Client: What is the target, and where does this nanobody sit on it?

Target: MNIRQVDEAIRLIPYYRNDAVSLAWYQDIEICRQVDNQEEPYDLDQLHRMYDYLCAHGQCYYIEYQGSLVGDVSLCEDGEVAIVIGKNYQNQGIGRRCIQAMIQLATEQALPAVKARIYRFNHRSRHLFESLGFIKIAEEWYQLDLPS

Starting nanobody: EVQLVESGGGVVQPGGSLRLSCAASGFLFSNYAMHWVRQAPGKGPEWVSSIRAIGRYPLYADSVKGRFTISRDNSKNTLYLQMNSLRPEDTALYYCARTERRPWDFGPGGGNFDYSSQGTLVTVSS

Computed backbone of the complex, before any changes:
Amino acid sequence: MNIRQVDEAIRLIPYYRNDAVSLAWYQDIEICRQVDNQEEPYDLDQLHRMYDYLCAHGQCYYIEYQGSLVGDVSLCEDGEVAIVIGKNYQNQGIGRRCIQAMIQLATEQALPAVKARIYRFNHRSRHLFESLGFIKIAEEWYQLDLPS
Amino acid sequence: EVQLVESGGGVVQPGGSLRLSCAASGFLFSNYAMHWVRQAPGKGPEWVSSIRAIGRYPLYADSVKGRFTISRDNSKNTLYLQMNSLRPEDTALYYCARTERRPWDFGPGGGNFDYSSQGTLVTVSS
Repeated sequence: MNIRQVDEAIRLIPYYRNDAVSLAWYQDIEICRQVDNQEEPYDLDQLHRMYDYLCAHGQCYYIEYQGSLVGDVSLCEDGEVAIVIGKNYQNQGIGRRCIQAMIQLATEQALPAVKARIYRFNHRSRHLFESLGFIKIAEEWYQLDLPS
Repeated sequence: EVQLVESGGGVVQPGGSLRLSCAASGFLFSNYAMHWVRQAPGKGPEWVSSIRAIGRYPLYADSVKGRFTISRDNSKNTLYLQMNSLRPEDTALYYCARTERRPWDFGPGGGNFDYSSQGTLVTVSS
């Protein structure tokens, strides 16, 4: 997997084990609630299971913003995208730009669509994905069809 | 509304076979990992098997490996459990369940289920 340049401020770095940085994002209870419907922070076992899954079934990247790792974004073989951005970097347009990069990657892979699981209480993600043209296709599921 | 309706239970002798089905409606079945769980009389729930949304990478409890096969048909919104070489200790109420959490949090010690069927009784009698 290669580094993906998103724009002048953002690079997507292929996943490598960096627990000190990545575990910190998953200690935020609100992030865990919003993204995973989980009331507890991740421990290292859960973090490693997540990244092992995302790498085994797709592409997983760290988000590098202005030289700092600020979150992760992934695209699975079935078209599911997921993103986590650290609390201090939210609401700066980073998520939108990273999801657009995943849409481009899915197009390069000739996937018919991208989809995201967005829990009903996760209003930030719903607004982000809707702004990119994703449409709610079922409870908790949003989808963007891609040109064939 | 989410509905899971199982069938295929019954009475069978040790060494026999049964195939359970679980019909799903009210949600995008093809986007969810699915599970079989059993509850023997007087005991708590025991996870039996799981399968991912795309119908691959089945996982099994050690007690059923090699004897049970989980599968799904996403075009029919149906989950299956083929149970072979049944033993008296397999006697239980079997139900299917939908995962509450992400796919990396299921299996032994895995995540919770947000919807379950009512269950079908399997009795392995000698």

Consultant: It is an N-acetyltransferase domain-containing protein. The site spans helices, strands and loops, mixing aromatic and charged side chains. The structures and binding outcomes here all come from computation, not experiment. Residues are numbered sequentially along each chain, not by an antibody scheme.

Client: With the start as the current lead, what is the expected outcome of the binder mutation N31→W?

Consultant: Binding is likely much impaired. N31 hydrogen-bonds to target K115 and rests against it and target W141. The variant has no reliable pose, so I can only infer that tryptophan is too bulky here.

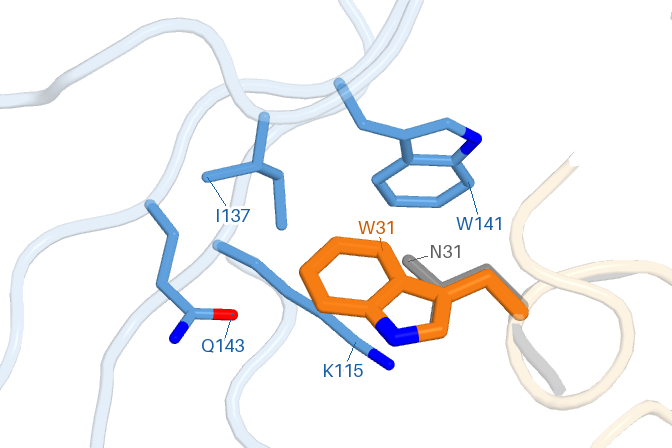
Binder N31→W beside target K115, I137, W141 and Q143, with the old side chain gray, the new one orange and target residues blue. These views use one predicted model apiece and draw its polar contacts as dashes; the text counts only contacts that most of the models share.

Client: Does D105→H weaken or strengthen the grip?

Consultant: It is predicted to weaken it, so D105 stays. The aspartate hydrogen-bonds to target Q46. The histidine variant cannot be placed with confidence, which leaves the cause open.

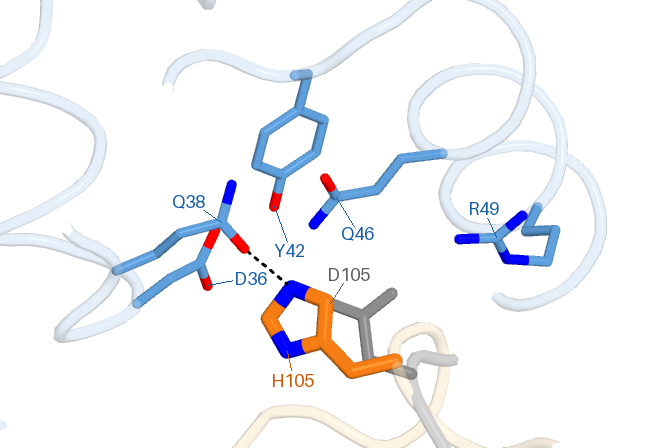
Binder D105→H with target D36, Q38, Y42, Q46 and R49.

Client: I'm considering ordering R52→Y. Does it bind better or worse than the current lead?

Consultant: Better, by prediction, and it becomes the lead. R52 lies against target Y53 and H57 and hydrogen-bonds to the latter. Tyrosine keeps the packing without that bond, suggesting a ring suits these aromatic neighbours. Binder I54 also gains contact with target H57, while binder R102 loses its salt bridge to target D36.

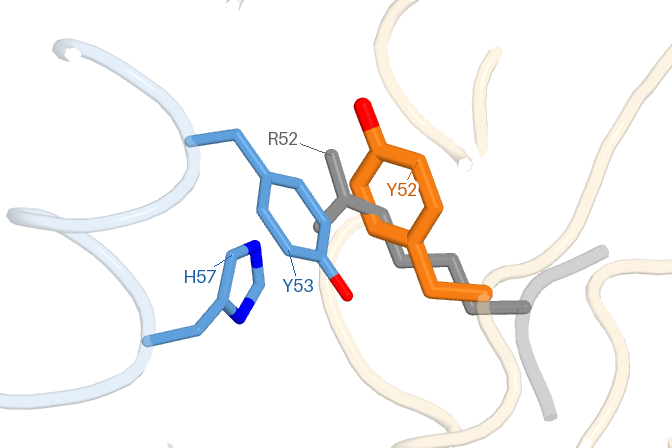
Binder R52→Y with target Y53 and H57.

Client: After R101→D, how well does it bind?

Consultant: Probably far less well, so the lead stands. There, the backbone of R101 hydrogen-bonds to target R117. The variant has no dependable pose, but its new negative charge may be repelled by target D36 and E80.

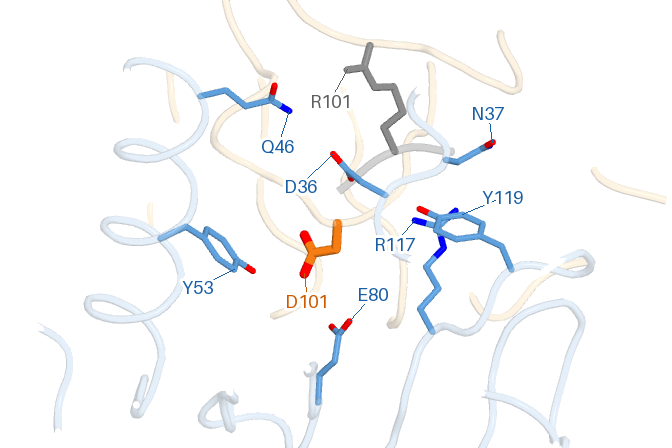
Binder R101→D, laid onto the earlier design's pose, with target D36, E80, R117 and Y119.

Client: What is expected of R101→L?

Consultant: Binding is likely improved, and the mutation carries forward. Leucine loses the backbone bond and makes no lasting target contact itself. However, salt bridges form from binder E100 to target R117 and from binder R102 to target D36. A neutral residue may serve these charged neighbours better than either arginine or aspartate does.

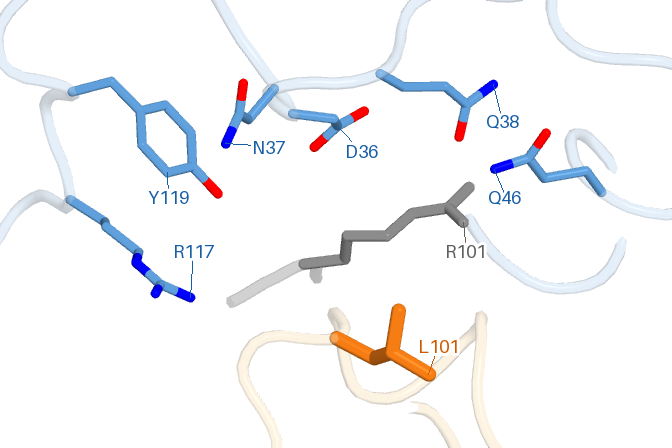
Binder R101→L with target D36, Q38, R117 and Y119.

Client: Does L28→P/E100→D tighten or loosen the grip?

Consultant: Neither; the predicted grip is essentially unchanged, and the pair is not kept. L28 touches target I137, A138 and W141, whereas proline misses I137. D100 preserves the glutamate's backbone hydrogen bond and salt bridge to target R117, so a shorter acid seems adequate. Binder Y52 also loses contact with target Y53.

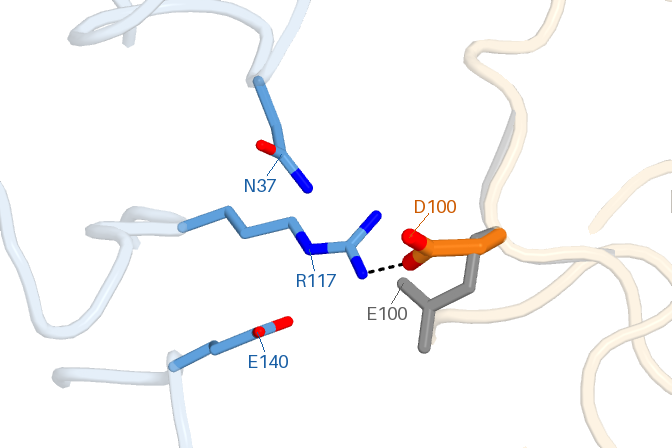
Binder E100→D with target N37, R117 and E140.

Client: If I order N31→W on the current lead, does it bind better or worse?

Consultant: Far worse in the prediction, so N31 stays. Tryptophan spreads across target K115, I137, W141 and Q143 but gives up the hydrogen bond to K115. Binder L28 comes away from target W141, and binder I54 from target H57. The extra surface apparently cannot repay the lost bond and disturbed packing.

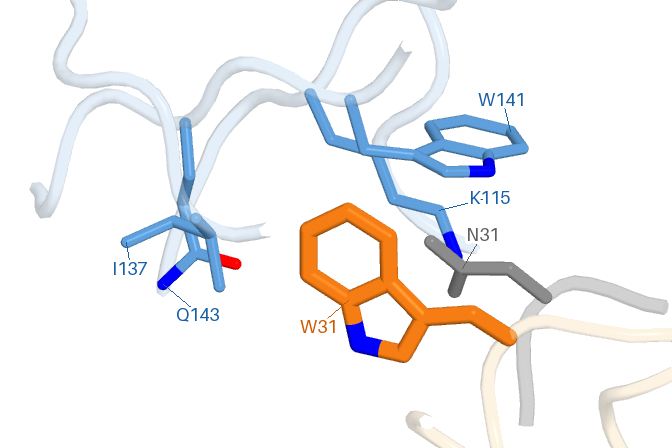
Binder N31→W with target K115, I137, W141 and Q143.

Client: How well does it bind after Y32→H/I54→S?

Consultant: Probably less well, and neither mutation is kept. H32 retains the tyrosine's hydrogen bond to target W141 but not its packing there. S54 lets go of target H57, E77 and D78, which isoleucine touches, and binder E100 loses its backbone bond to target R117. Both side chains shrink, and this step cannot divide the blame.

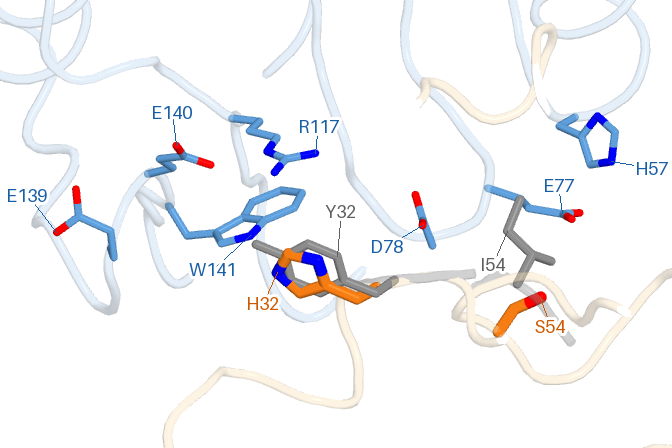
Binder Y32→H/I54→S with target H57, E77, D78, R117 and W141.

Client: What is the expected outcome of P103→F?

Consultant: Binding is likely much impaired, so proline remains. It sits against target Y53, and phenylalanine touches both that residue and target E80. Those contacts don't explain the drop. Perhaps the loop needs proline's rigidity, or a nonpolar ring is unwelcome beside the acid.

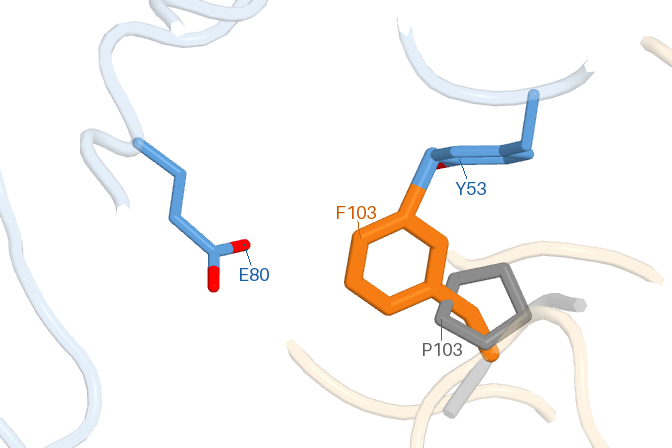
Binder P103→F with target Y53 and E80.

Client: Does D105→Y weaken or strengthen the grip?

Consultant: It strengthens the predicted grip, giving a new lead. D105 has a hydrogen bond to target Q46 and a salt bridge to target R49. Tyrosine trades these for a hydrogen bond to target D36 and packing across target D36, Q38, Y42 and Q46. Binder W104 also settles against target Y42. This polar patch seems to reward coverage by a six-membered ring, which the earlier histidine lacks.

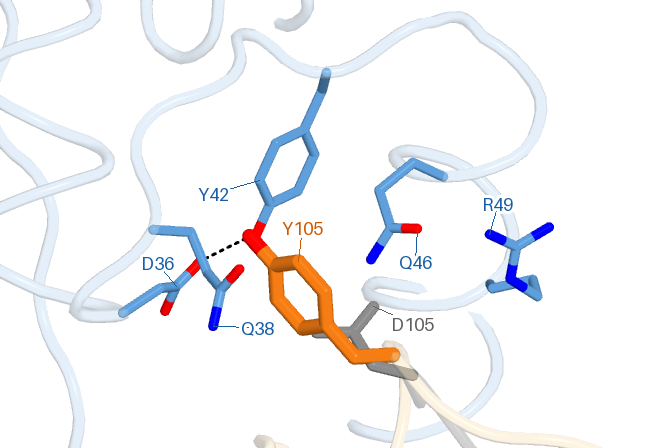
Binder D105→Y with target D36, Q38, Y42, Q46 and R49.

Client: I'm weighing N31→S/I54→S. Better or worse than the current lead?

Consultant: Neither; computed binding is about the same, and the lead stays. S31 keeps the hydrogen bond to target K115 and the contact with target W141. S54 only grazes target H57 and E77 and misses D78, while binder Y57 picks up target A56. Tolerance of serine here hints that Y32→H drives the earlier loss, though the backgrounds differ.

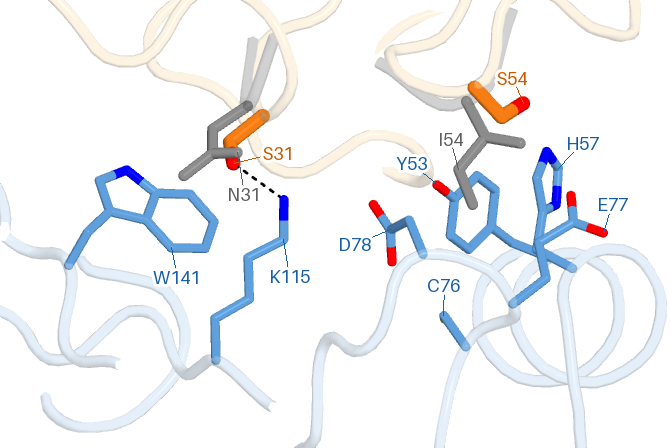
Binder N31→S/I54→S with target H57, E77, D78, K115 and W141.

Client: After I54→T/Y105→F, how well does it bind?

Consultant: Probably better, and both mutations carry forward. Threonine, branched like isoleucine, keeps the contacts with target H57, E77 and D78 and adds a hydrogen bond to H57. F105 covers the same patch as tyrosine without the bond to target D36, suggesting the ring is what matters. New hydrogen bonds also link binder R102 to the backbone of target R117, and the backbone of binder F106 to target R49. Neither mutation can take the credit alone.

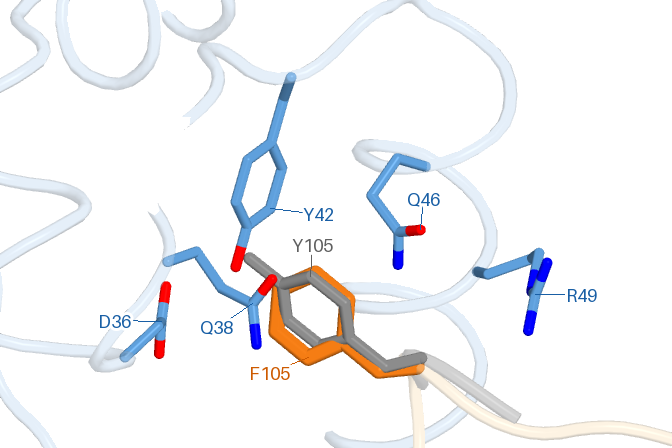
Binder Y105→F with target D36, Q38, Y42, Q46 and R49.

Client: What is expected of E100→D by itself?

Consultant: Binding is likely comparable, so E100 stays. Both acids hydrogen-bond through their backbone to target R117. Aspartate adds a salt bridge there but sits near the like charge of target E140, and binder F106 loses its bond to target R49. The gains and losses may cancel.

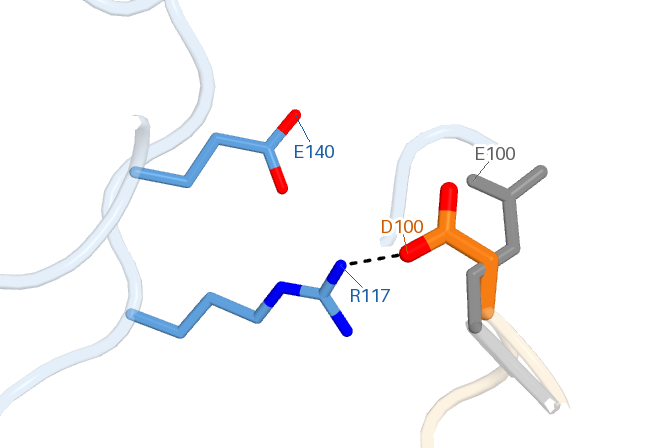
Binder E100→D with target R117 and E140.

Client: Does R56→Q tighten or loosen the grip?

Consultant: It is predicted to loosen it greatly, so R56 stays. Arginine forms a salt bridge with target E77, which neutral glutamine hardly reaches. Binder T54 also loses its hold on target H57 and E77, so the charge pair plausibly anchors this loop.

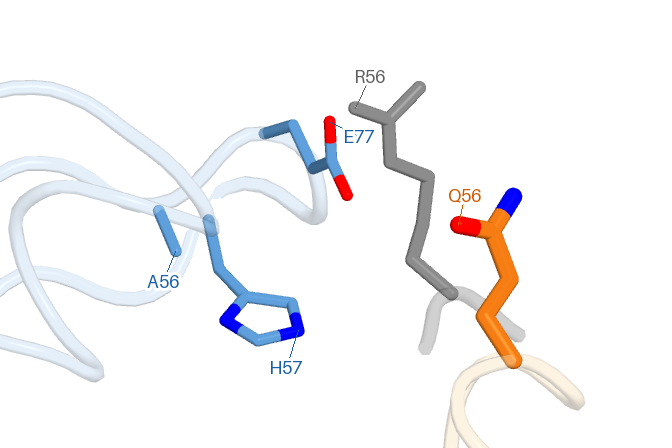
Binder R56→Q with target A56, H57 and E77.

Client: If I order Y57→F, does it bind better or worse?

Consultant: Neither; predicted binding is about the same, and Y57 stays. Both rings lie against target A56 and H57, so the hydroxyl appears dispensable.

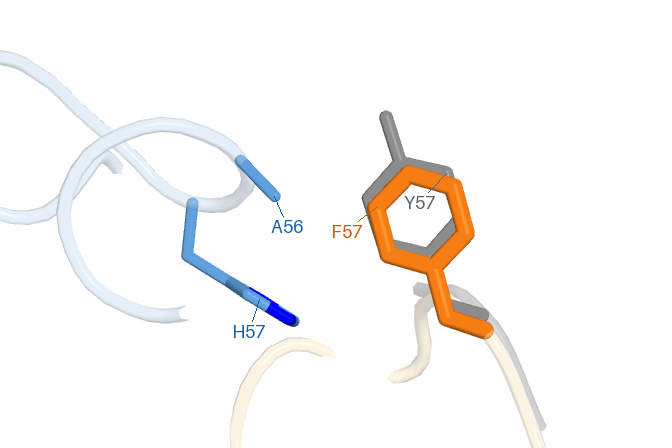
Binder Y57→F with target A56 and H57.

Client: Which design ranks best overall?

Consultant: The one carrying R52→Y/I54→T/R101→L/D105→F. Its predicted binding is far better than the start's, and its interface is modelled with confidence.

Final nanobody: EVQLVESGGGVVQPGGSLRLSCAASGFLFSNYAMHWVRQAPGKGPEWVSSIYATGRYPLYADSVKGRFTISRDNSKNTLYLQMNSLRPEDTALYYCARTELRPWFFGPGGGNFDYSSQGTLVTVSS

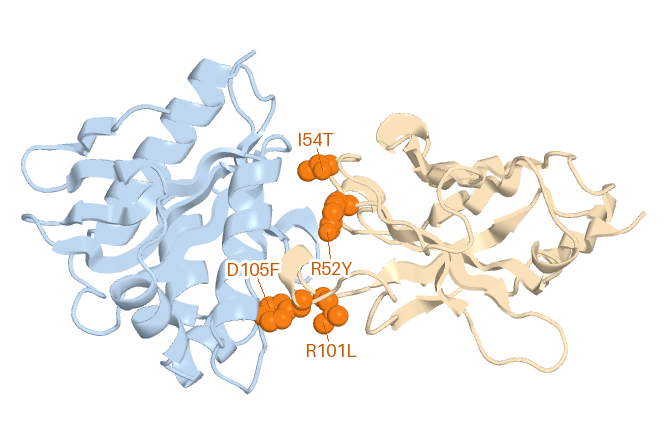
The whole final complex, with the target pale blue, the binder pale orange and side chains that differ from the start as orange spheres.

Client: So what does this target want from a binder?

Consultant: The predictions favor aromatic rings against its helices and the adjoining loop: tyrosine at binder position 52 for target Y53 and H57, and phenylalanine or tyrosine at 105 for the patch around target Y42. They favor arginine at binder 56 opposite target E77, proline at 103, a small hydrogen-bonding residue at 31 facing target K115, and neutral leucine at 101. Binder T54 beside target H57 and binder Y32 against target W141 also look suitable, though that evidence comes from paired mutations.

Binder R102 pairs with target D36 and E80, and binder W104 nestles among target Y42, R49, M50, Y53 and L54. Both look central, but no step varies them. Either acid serves at binder 100, and tyrosine or phenylalanine at 57.

On the binder, the predictions argue against tryptophan at 31, aspartate at 101, phenylalanine at 103, histidine at 105 and trading the charge at 56 for glutamine. As positions 31 and 103 show, a side chain can touch more of the target and still lower predicted binding.